Designing a minibinder against PhnG

The target is the phosphonate C-P lyase system protein PhnG from Macrococcus.

Target sequence: MNRRRWTELLIRYGNKEAIDFYHTFKDEVDLEVVSEPTDGVVMLKVRESAQQSLFYMGEVTVSETKMRVNGKLGLGIVHGNRELSEALAFIDGCYQAGVQMEALNDICVQLMHVEEVYIAQKTAEIMKTKVDFETMDV

Starting minibinder: GPSLELEITVRVPDDPGSPELDIVMAEEALEAVPGFSLRDFEMTSLSVEVEDGIRTVTAIFKSKN

Predicted complex (target, then binder):
Amino acid sequence: MNRRRWTELLIRYGNKEAIDFYHTFKDEVDLEVVSEPTDGVVMLKVRESAQQSLFYMGEVTVSETKMRVNGKLGLGIVHGNRELSEALAFIDGCYQAGVQMEALNDICVQLMHVEEVYIAQKTAEIMKTKVDFETMDV
Amino acid sequence: GPSLELEITVRVPDDPGSPELDIVMAEEALEAVPGFSLRDFEMTSLSVEVEDGIRTVTAIFKSKN
């Protein structure tokens, strides 16, 4: 399981599982809190390439945490959730250090099942509201 | 289909870290925005400015066709 995949699963489907992981394992590693959860801002601008017109502009408040696990630096950035930011930074530090990987994998396998159910439900909803469609991009 | 260009700007307190974290920070920031997924985009530029104790990371992402 790569970093982008388990991050996506935990943010979307496993907030509680991530927080529980942190509290379960934080005392079993050499942990340094490099940066406690702090507020940050993400600004997004979206432009359509064909017309170069501004399509969307928005701001998202994020929580950012940095932790070092057994000397390896982990980063957690999420929208509006300090506890999740801490947990993700810890999990990322564990991932970089190669510790607690079986526990992380077990959670991710469970969350992949949750995702499968969610996708099936959303697909059914889209098919009910579908009108016309154009050529799909690759 | 039309392609999109995302400009992600992250503003956080400046603290000790490595330059490699700026890339991760921009990628995580994109994932933090509801409705967008890093898997659909490719980073094409990254810049970093530090002013008044604030680290500003700006990345450009383009949609994959």

However plausible they look, all structures and binding effects here are predictions, not measurements.

1. Problem: The binder's loop residue R39 forms a salt bridge with the target's E8 and sits near its like-charged R5. What does R39H do? Solution: The modelled interaction gets much weaker, so the starting design stays. H39 rests against the target's Y118, the binder shifts, and its E28 loses a salt bridge to the target's R3. The damage may come from this wider rearrangement more than from histidine itself.

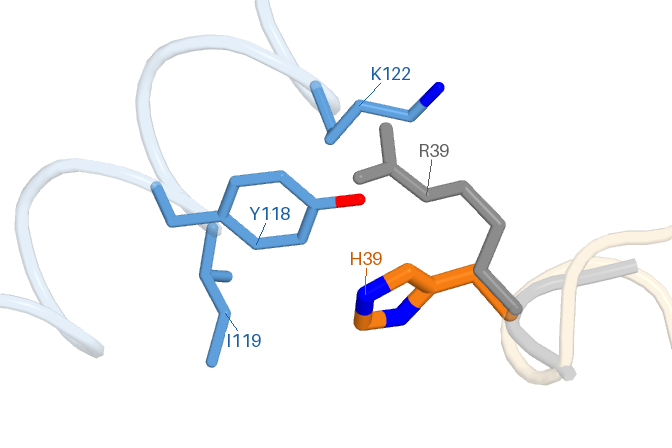
R39H near the target's Y118, I119 and K122, with the old binder laid onto the new pose (old side chain gray, new one orange, target residues blue). The close-ups each come from a single predicted structure, whose polar contacts are dashed; only those that persist from model to model count as bonds in the text.

2. Problem: V10, in the binder's first strand, lies against the target's V42. How does V10M fare? Solution: It comes out far behind in the prediction and is dropped. M10 still meets V42, but the binder moves, and its D15 loses a salt bridge to the target's K66. A long methionine probably fits this spot less well than the compact, strand-friendly valine.

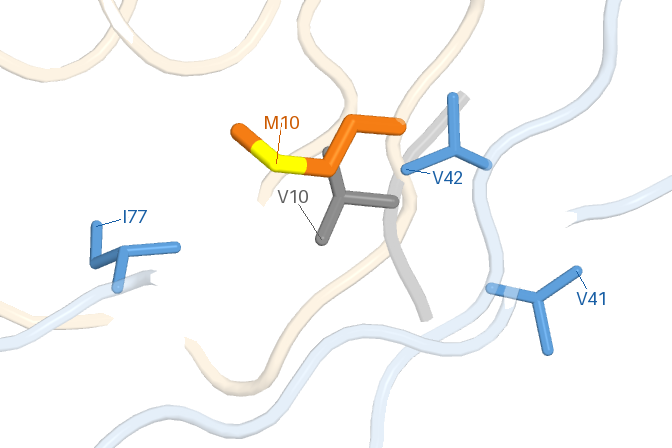
V10M beside the target's V41, V42 and I77.

3. Problem: E31, in the binder's first helix, only grazes the target's R12. What happens with E31L? Solution: The mutation is predicted to strengthen binding, giving a new running best. L31 nestles against T7, E8 and I11 on a target helix. Leucine likely covers nonpolar surface there, and the swap also removes a negative charge near E8.

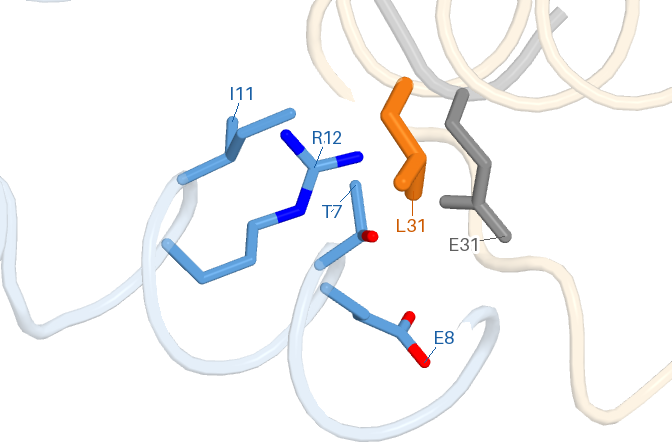
E31L with the target's T7, E8, I11 and R12.

4. Problem: The binder's strand residue T9 pairs backbone to backbone with the target's M43, and the backbone of loop residue P16 hydrogen-bonds to the target's K66. What do T9F and P16I do together? Solution: The prediction holds about level, and neither is kept. Both backbone links survive, while F9 adds contact with the target's M43 and K45, and I16 with its V34 and L73. The binder's M25 leaves the target's L75 and I77, which may offset those gains.

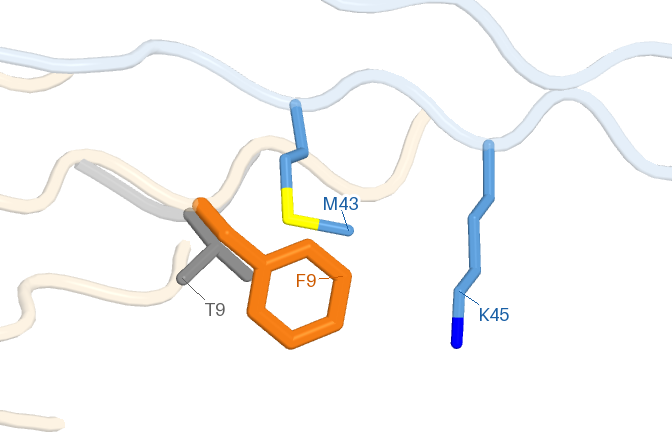
T9F next to the target's M43 and K45.

5. Problem: The binder's strand residue V12 touches the target's E64, while helix residue A32 just brushes the target's V60, V62 and H79. What comes of V12K with A32E? Solution: The pair is expected to hurt badly and is discarded. K12 forms a salt bridge with E64 but approaches the target's positive K66. E32 meets the target's V78 and H79, hydrogen-bonding to the latter's backbone. Repulsion or a partly buried charge could be responsible, but neither mutation is tested alone.

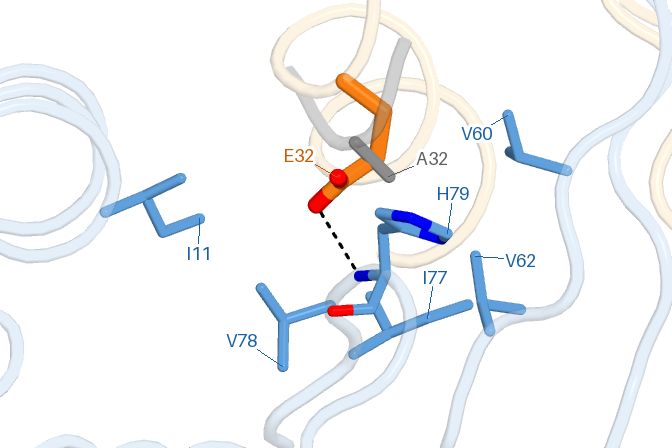
A32E among the target's V60, V62, V78 and H79.

6. Problem: P2, in the binder's opening loop, leans on the target's E48. What is the effect of P2V? Solution: Predicted binding is about the same, so proline stays. V2 hardly reaches E48, which suggests that this contact contributes little.

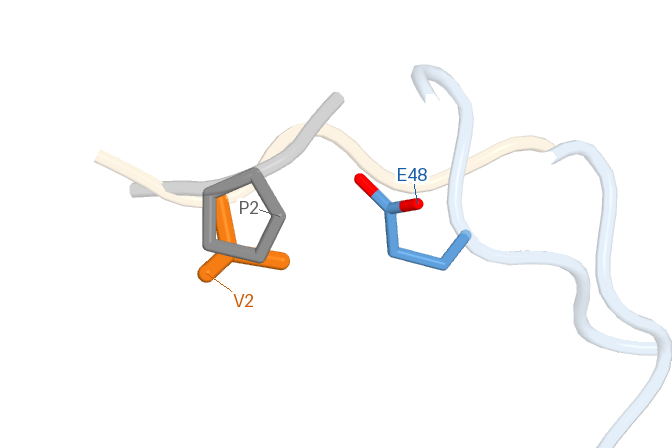
P2V near the target's E48.

7. Problem: In the running best, the binder's R39 remains near the target's R5 but now forms its salt bridge with the target's E115. What does the charge reversal R39E do? Solution: The modelled interaction is essentially unchanged, and arginine remains. E39 makes no lasting contact with the target. Losing an attraction and a repulsion together may roughly cancel out.

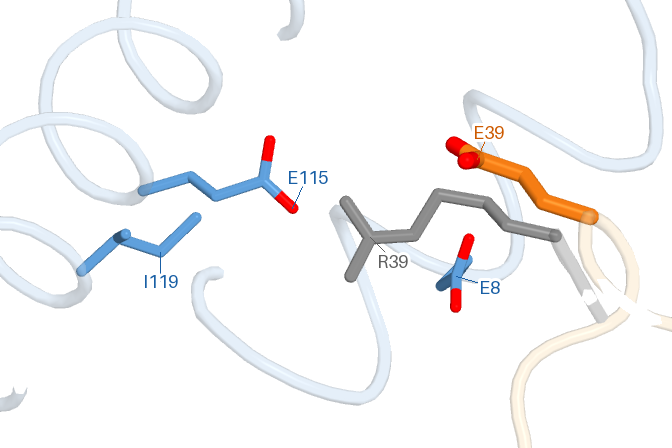
R39E with the target's E8, E115 and I119.

8. Problem: The binder's helix residue E27 forms a salt bridge with the target's R4. How does the shorter side chain of E27D fare? Solution: It comes out ahead in the prediction and joins the running best. D27 keeps the salt bridge and also lies snugly against R4, while the backbones of the binder's V33 and L38 gain hydrogen bonds to the target's R12 and E8, respectively. The shorter acid may let this region settle closer to the target helix.

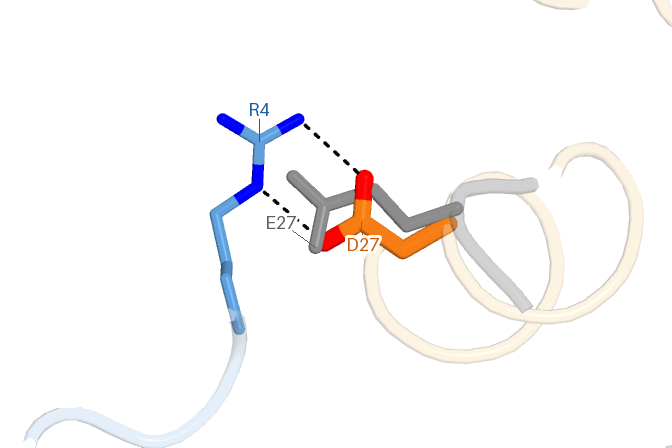
E27D beside the target's R4.

9. Problem: The binder's strand residue E5 pairs with the backbone of the target's R47 and hydrogen-bonds to its Q52. What follows from E5Q? Solution: Expected binding hardly moves, and the mutation is set aside. Q5 keeps both interactions, so neither seems to need a negative charge.

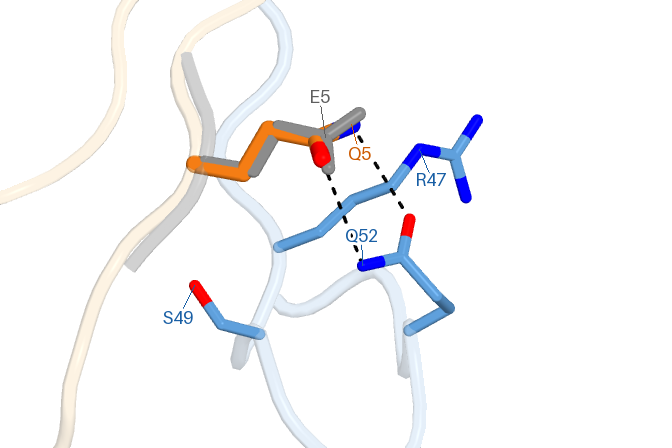
E5Q with the target's R47, S49 and Q52.

10. Problem: The binder's helix residue E28 forms a salt bridge with the target's R3, touches its T7 and hydrogen-bonds to its I77 backbone. The binder's loop residue V33 touches the target's L44 and makes a backbone hydrogen bond to its R12. What do E28Q and V33F do together? Solution: The modelled interaction gets stronger, and both are carried forward. Q28 gives up the salt bridge but contacts the target's T7, I11 and I77 and hydrogen-bonds to the backbone of its L75 and I77. F33 keeps the R12 bond and spreads across the target's V42, L44, G58, E59 and V60. An amide can donate hydrogen bonds that a carboxylate cannot, and a ring covers more nonpolar surface than valine, so either or both could explain the gain.

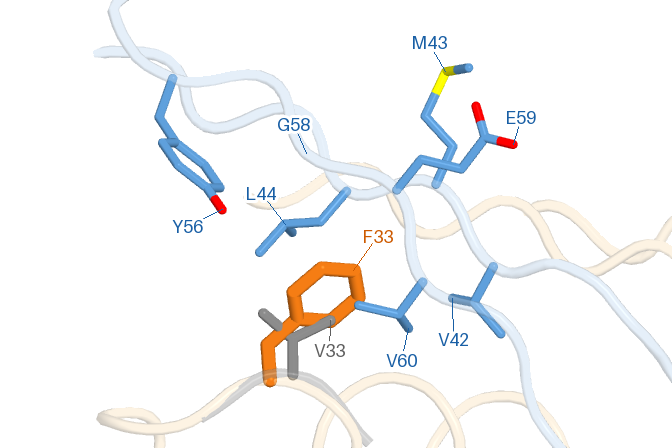
V33F among the target's V42, L44, G58, E59 and V60.

11. Problem: The binder's strand residue E7 pairs with the backbone of the target's K45, rests against that lysine and forms a salt bridge with the target's R47. How does E7Q compare? Solution: It roughly ties the running best in the prediction and is not adopted. Q7 retains only the backbone pairing, suggesting that the salt bridge is dispensable.

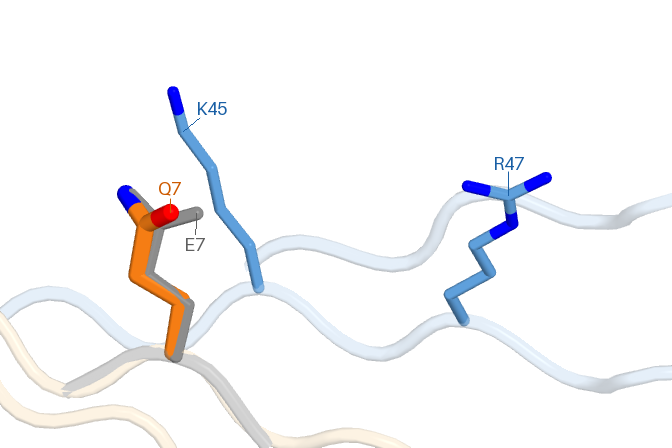
E7Q alongside the target's K45 and R47.

12. Problem: R11, further along the binder's strand, pairs with the backbone of the target's V41. What does R11Q do? Solution: Little changes in predicted binding, so the running best stands. Q11 makes the same pairing, which presumably depends little on the side chain.

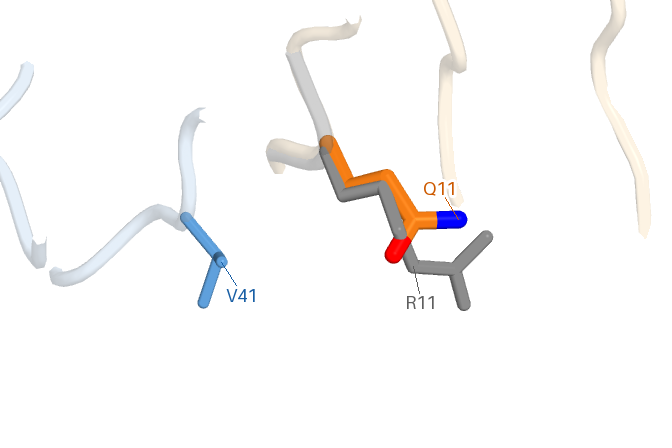
R11Q next to the target's V41.

13. Problem: The binder's R39 now touches the target's like-charged R5 and still forms a salt bridge with its E115. What does R39H do in this setting? Solution: The prediction comes out about even, and R39 is retained. H39 only skims the target's E8. The same mutation is very costly in step 1, so context matters; perhaps the mutations kept since then hold the binder in place without help from this loop residue.

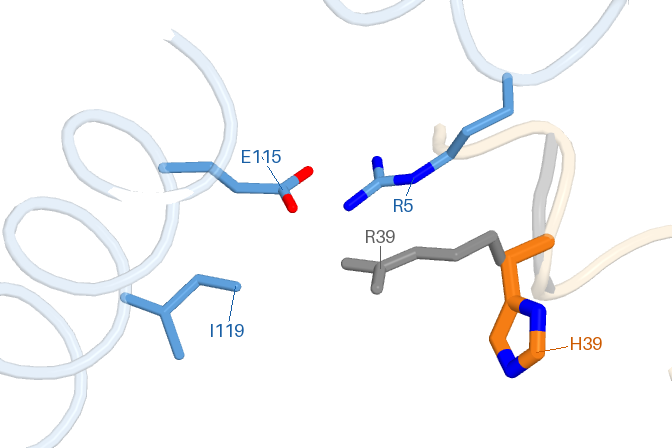
R39H with the target's R5, E115 and I119.

14. Problem: Besides their backbone pairing, the binder's E5 hydrogen-bonds to the target's Q52 and its E7 contacts the target's K45 and R47. What happens with E5R and E7A? Solution: The pair is expected neither to help nor to hurt, and is left out. Those side-chain contacts vanish and the new arginine sits near the positive R47, yet both positions keep their backbone bonds. The backbone appears to do most of the work here.

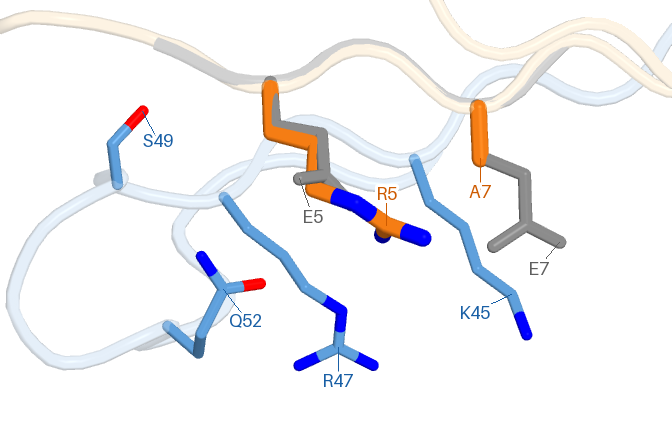
E5R and E7A near the target's K45, R47, S49 and Q52.

15. Problem: The binder's loop residue S3 hydrogen-bonds through its backbone to the target's S49. How does S3K fare? Solution: Modelled binding stays much as it is, and serine remains. K3 makes the same bonds, probably because they need no particular side chain.

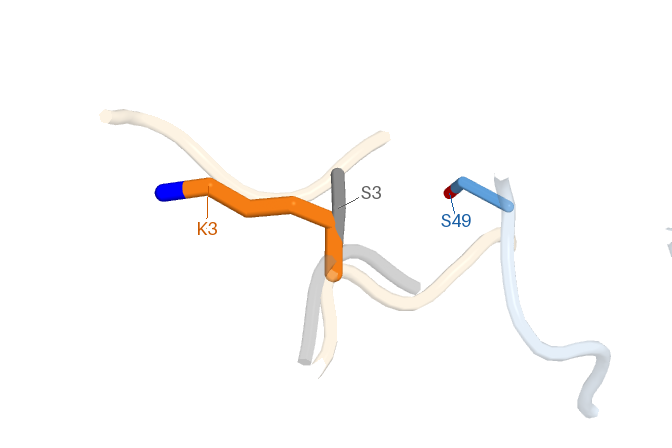
S3K beside the target's S49.

16. Problem: The binder's L31 lies against the target's T7, E8, I11 and R12, and its F33 covers the target's patch around L44 and V60. Both make backbone hydrogen bonds to R12. What comes of L31W with F33M? Solution: Together they are predicted to weaken binding, so neither is kept. W31 touches the same residues as leucine, M33 no longer reaches the target's E59, and both lose their bond to R12. Bulky tryptophan may displace the backbone, or methionine may fill the patch less well than a ring; this step cannot separate the two.

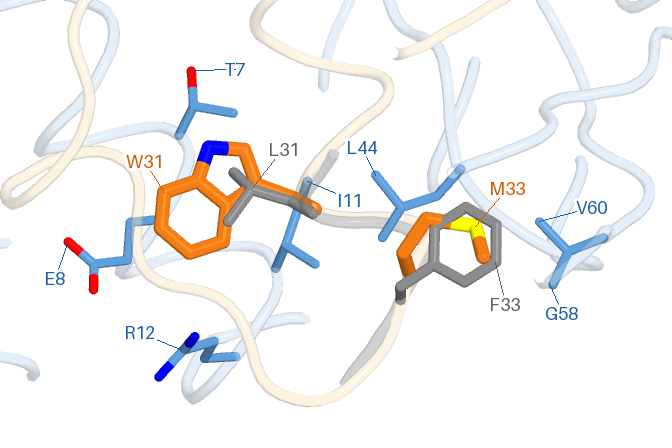
L31W and F33M with the target's T7, E8, I11, R12, L44, G58 and V60.

17. Problem: The binder's strand residue L4 sits against the target's V46 and F55, with a backbone hydrogen bond to its S49. What is the effect of L4Y? Solution: There is no clear change in the modelled interaction, and leucine stays. Y4 keeps only the V46 contact, while the binder's S3 gains a hydrogen bond to S49 that may compensate.

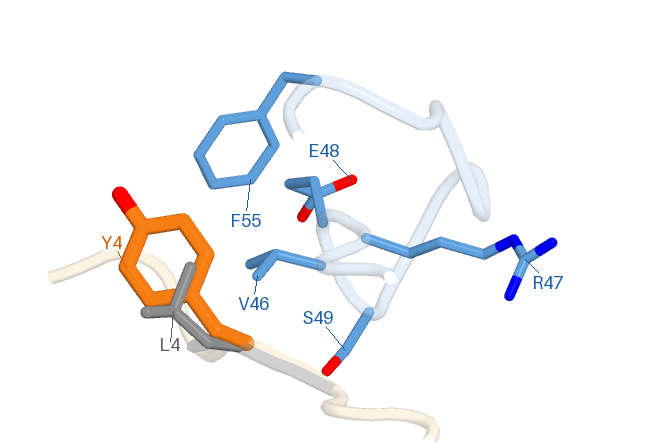
L4Y near the target's V46, S49 and F55.

18. Problem: The binder's E5 bonds to the target's R47 backbone and Q52. The binder's loop residue D15 hydrogen-bonds to the target's S35 and forms a salt bridge with its K66, close to its negative E64. What do E5H and D15L do together? Solution: They finish about level in the prediction, leaving the running best as it is. H5 keeps just the backbone pairing, and L15 makes a backbone hydrogen bond to K66. Relief from repulsion by E64 may balance the lost polar contacts.

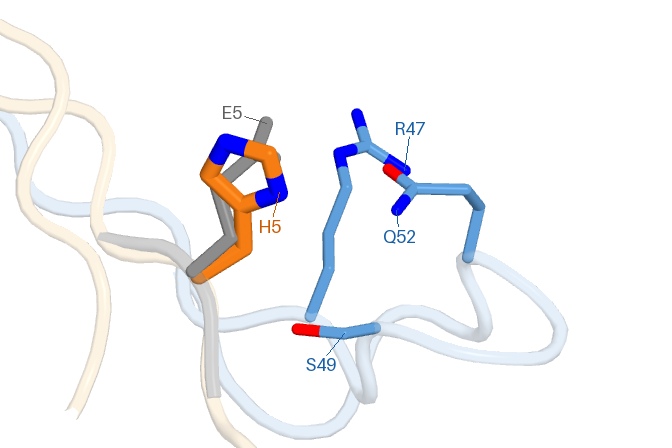
E5H with the target's R47, S49 and Q52.

The best design overall comes from step 10 and carries E27D, E28Q, E31L and V33F. It comes out far ahead of the start in the prediction, with a confidently modelled interface.

Final minibinder: GPSLELEITVRVPDDPGSPELDIVMADQALLAFPGFSLRDFEMTSLSVEVEDGIRTVTAIFKSKN

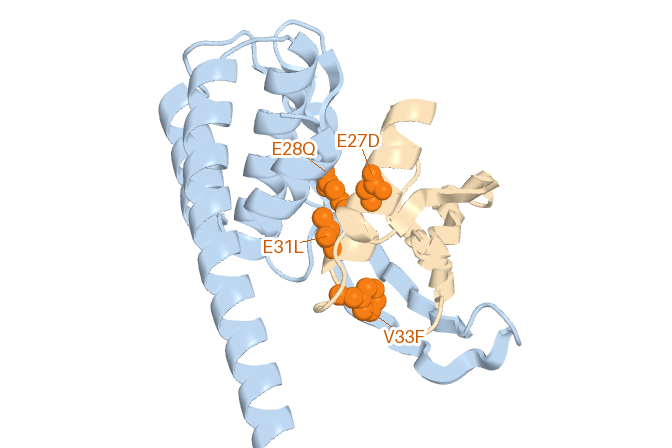
The whole final complex, with the target pale blue, the binder pale orange and the side chains that differ from the start as orange spheres.

So what does PhnG want from a binder? The predictions favor a strand that pairs with the target's V41, M43, K45 and R47 through the backbone of binder positions 11, 9, 7 and 5. Those positions tolerate the side chains tried, with no predicted gain. Between them, the binder's L6, I8 and V10 meet the target's nonpolar V42, L44 and V46, and compact valine is preferred to methionine at position 10.

The predicted gains come from the binder's first helix and the loop after it. The models favor a short acid at position 27 for the target's R4, and leucine at 31 for its T7, E8, I11 and R12. They also favor, as a pair, a neutral amide at 28 that bonds to the target's L75 and I77 backbone and phenylalanine at 33 over the target's patch around L44 and V60.

The predictions argue against mutations that shift the binder's pose, as V10M and R39H do in the starting design. They also disfavor the paired charges of V12K with A32E, and the combination of L31W with F33M. A new salt bridge is no guarantee of stronger predicted binding, and several existing ones can go at little apparent cost. Close fit on top of intact backbone pairing seems to matter more.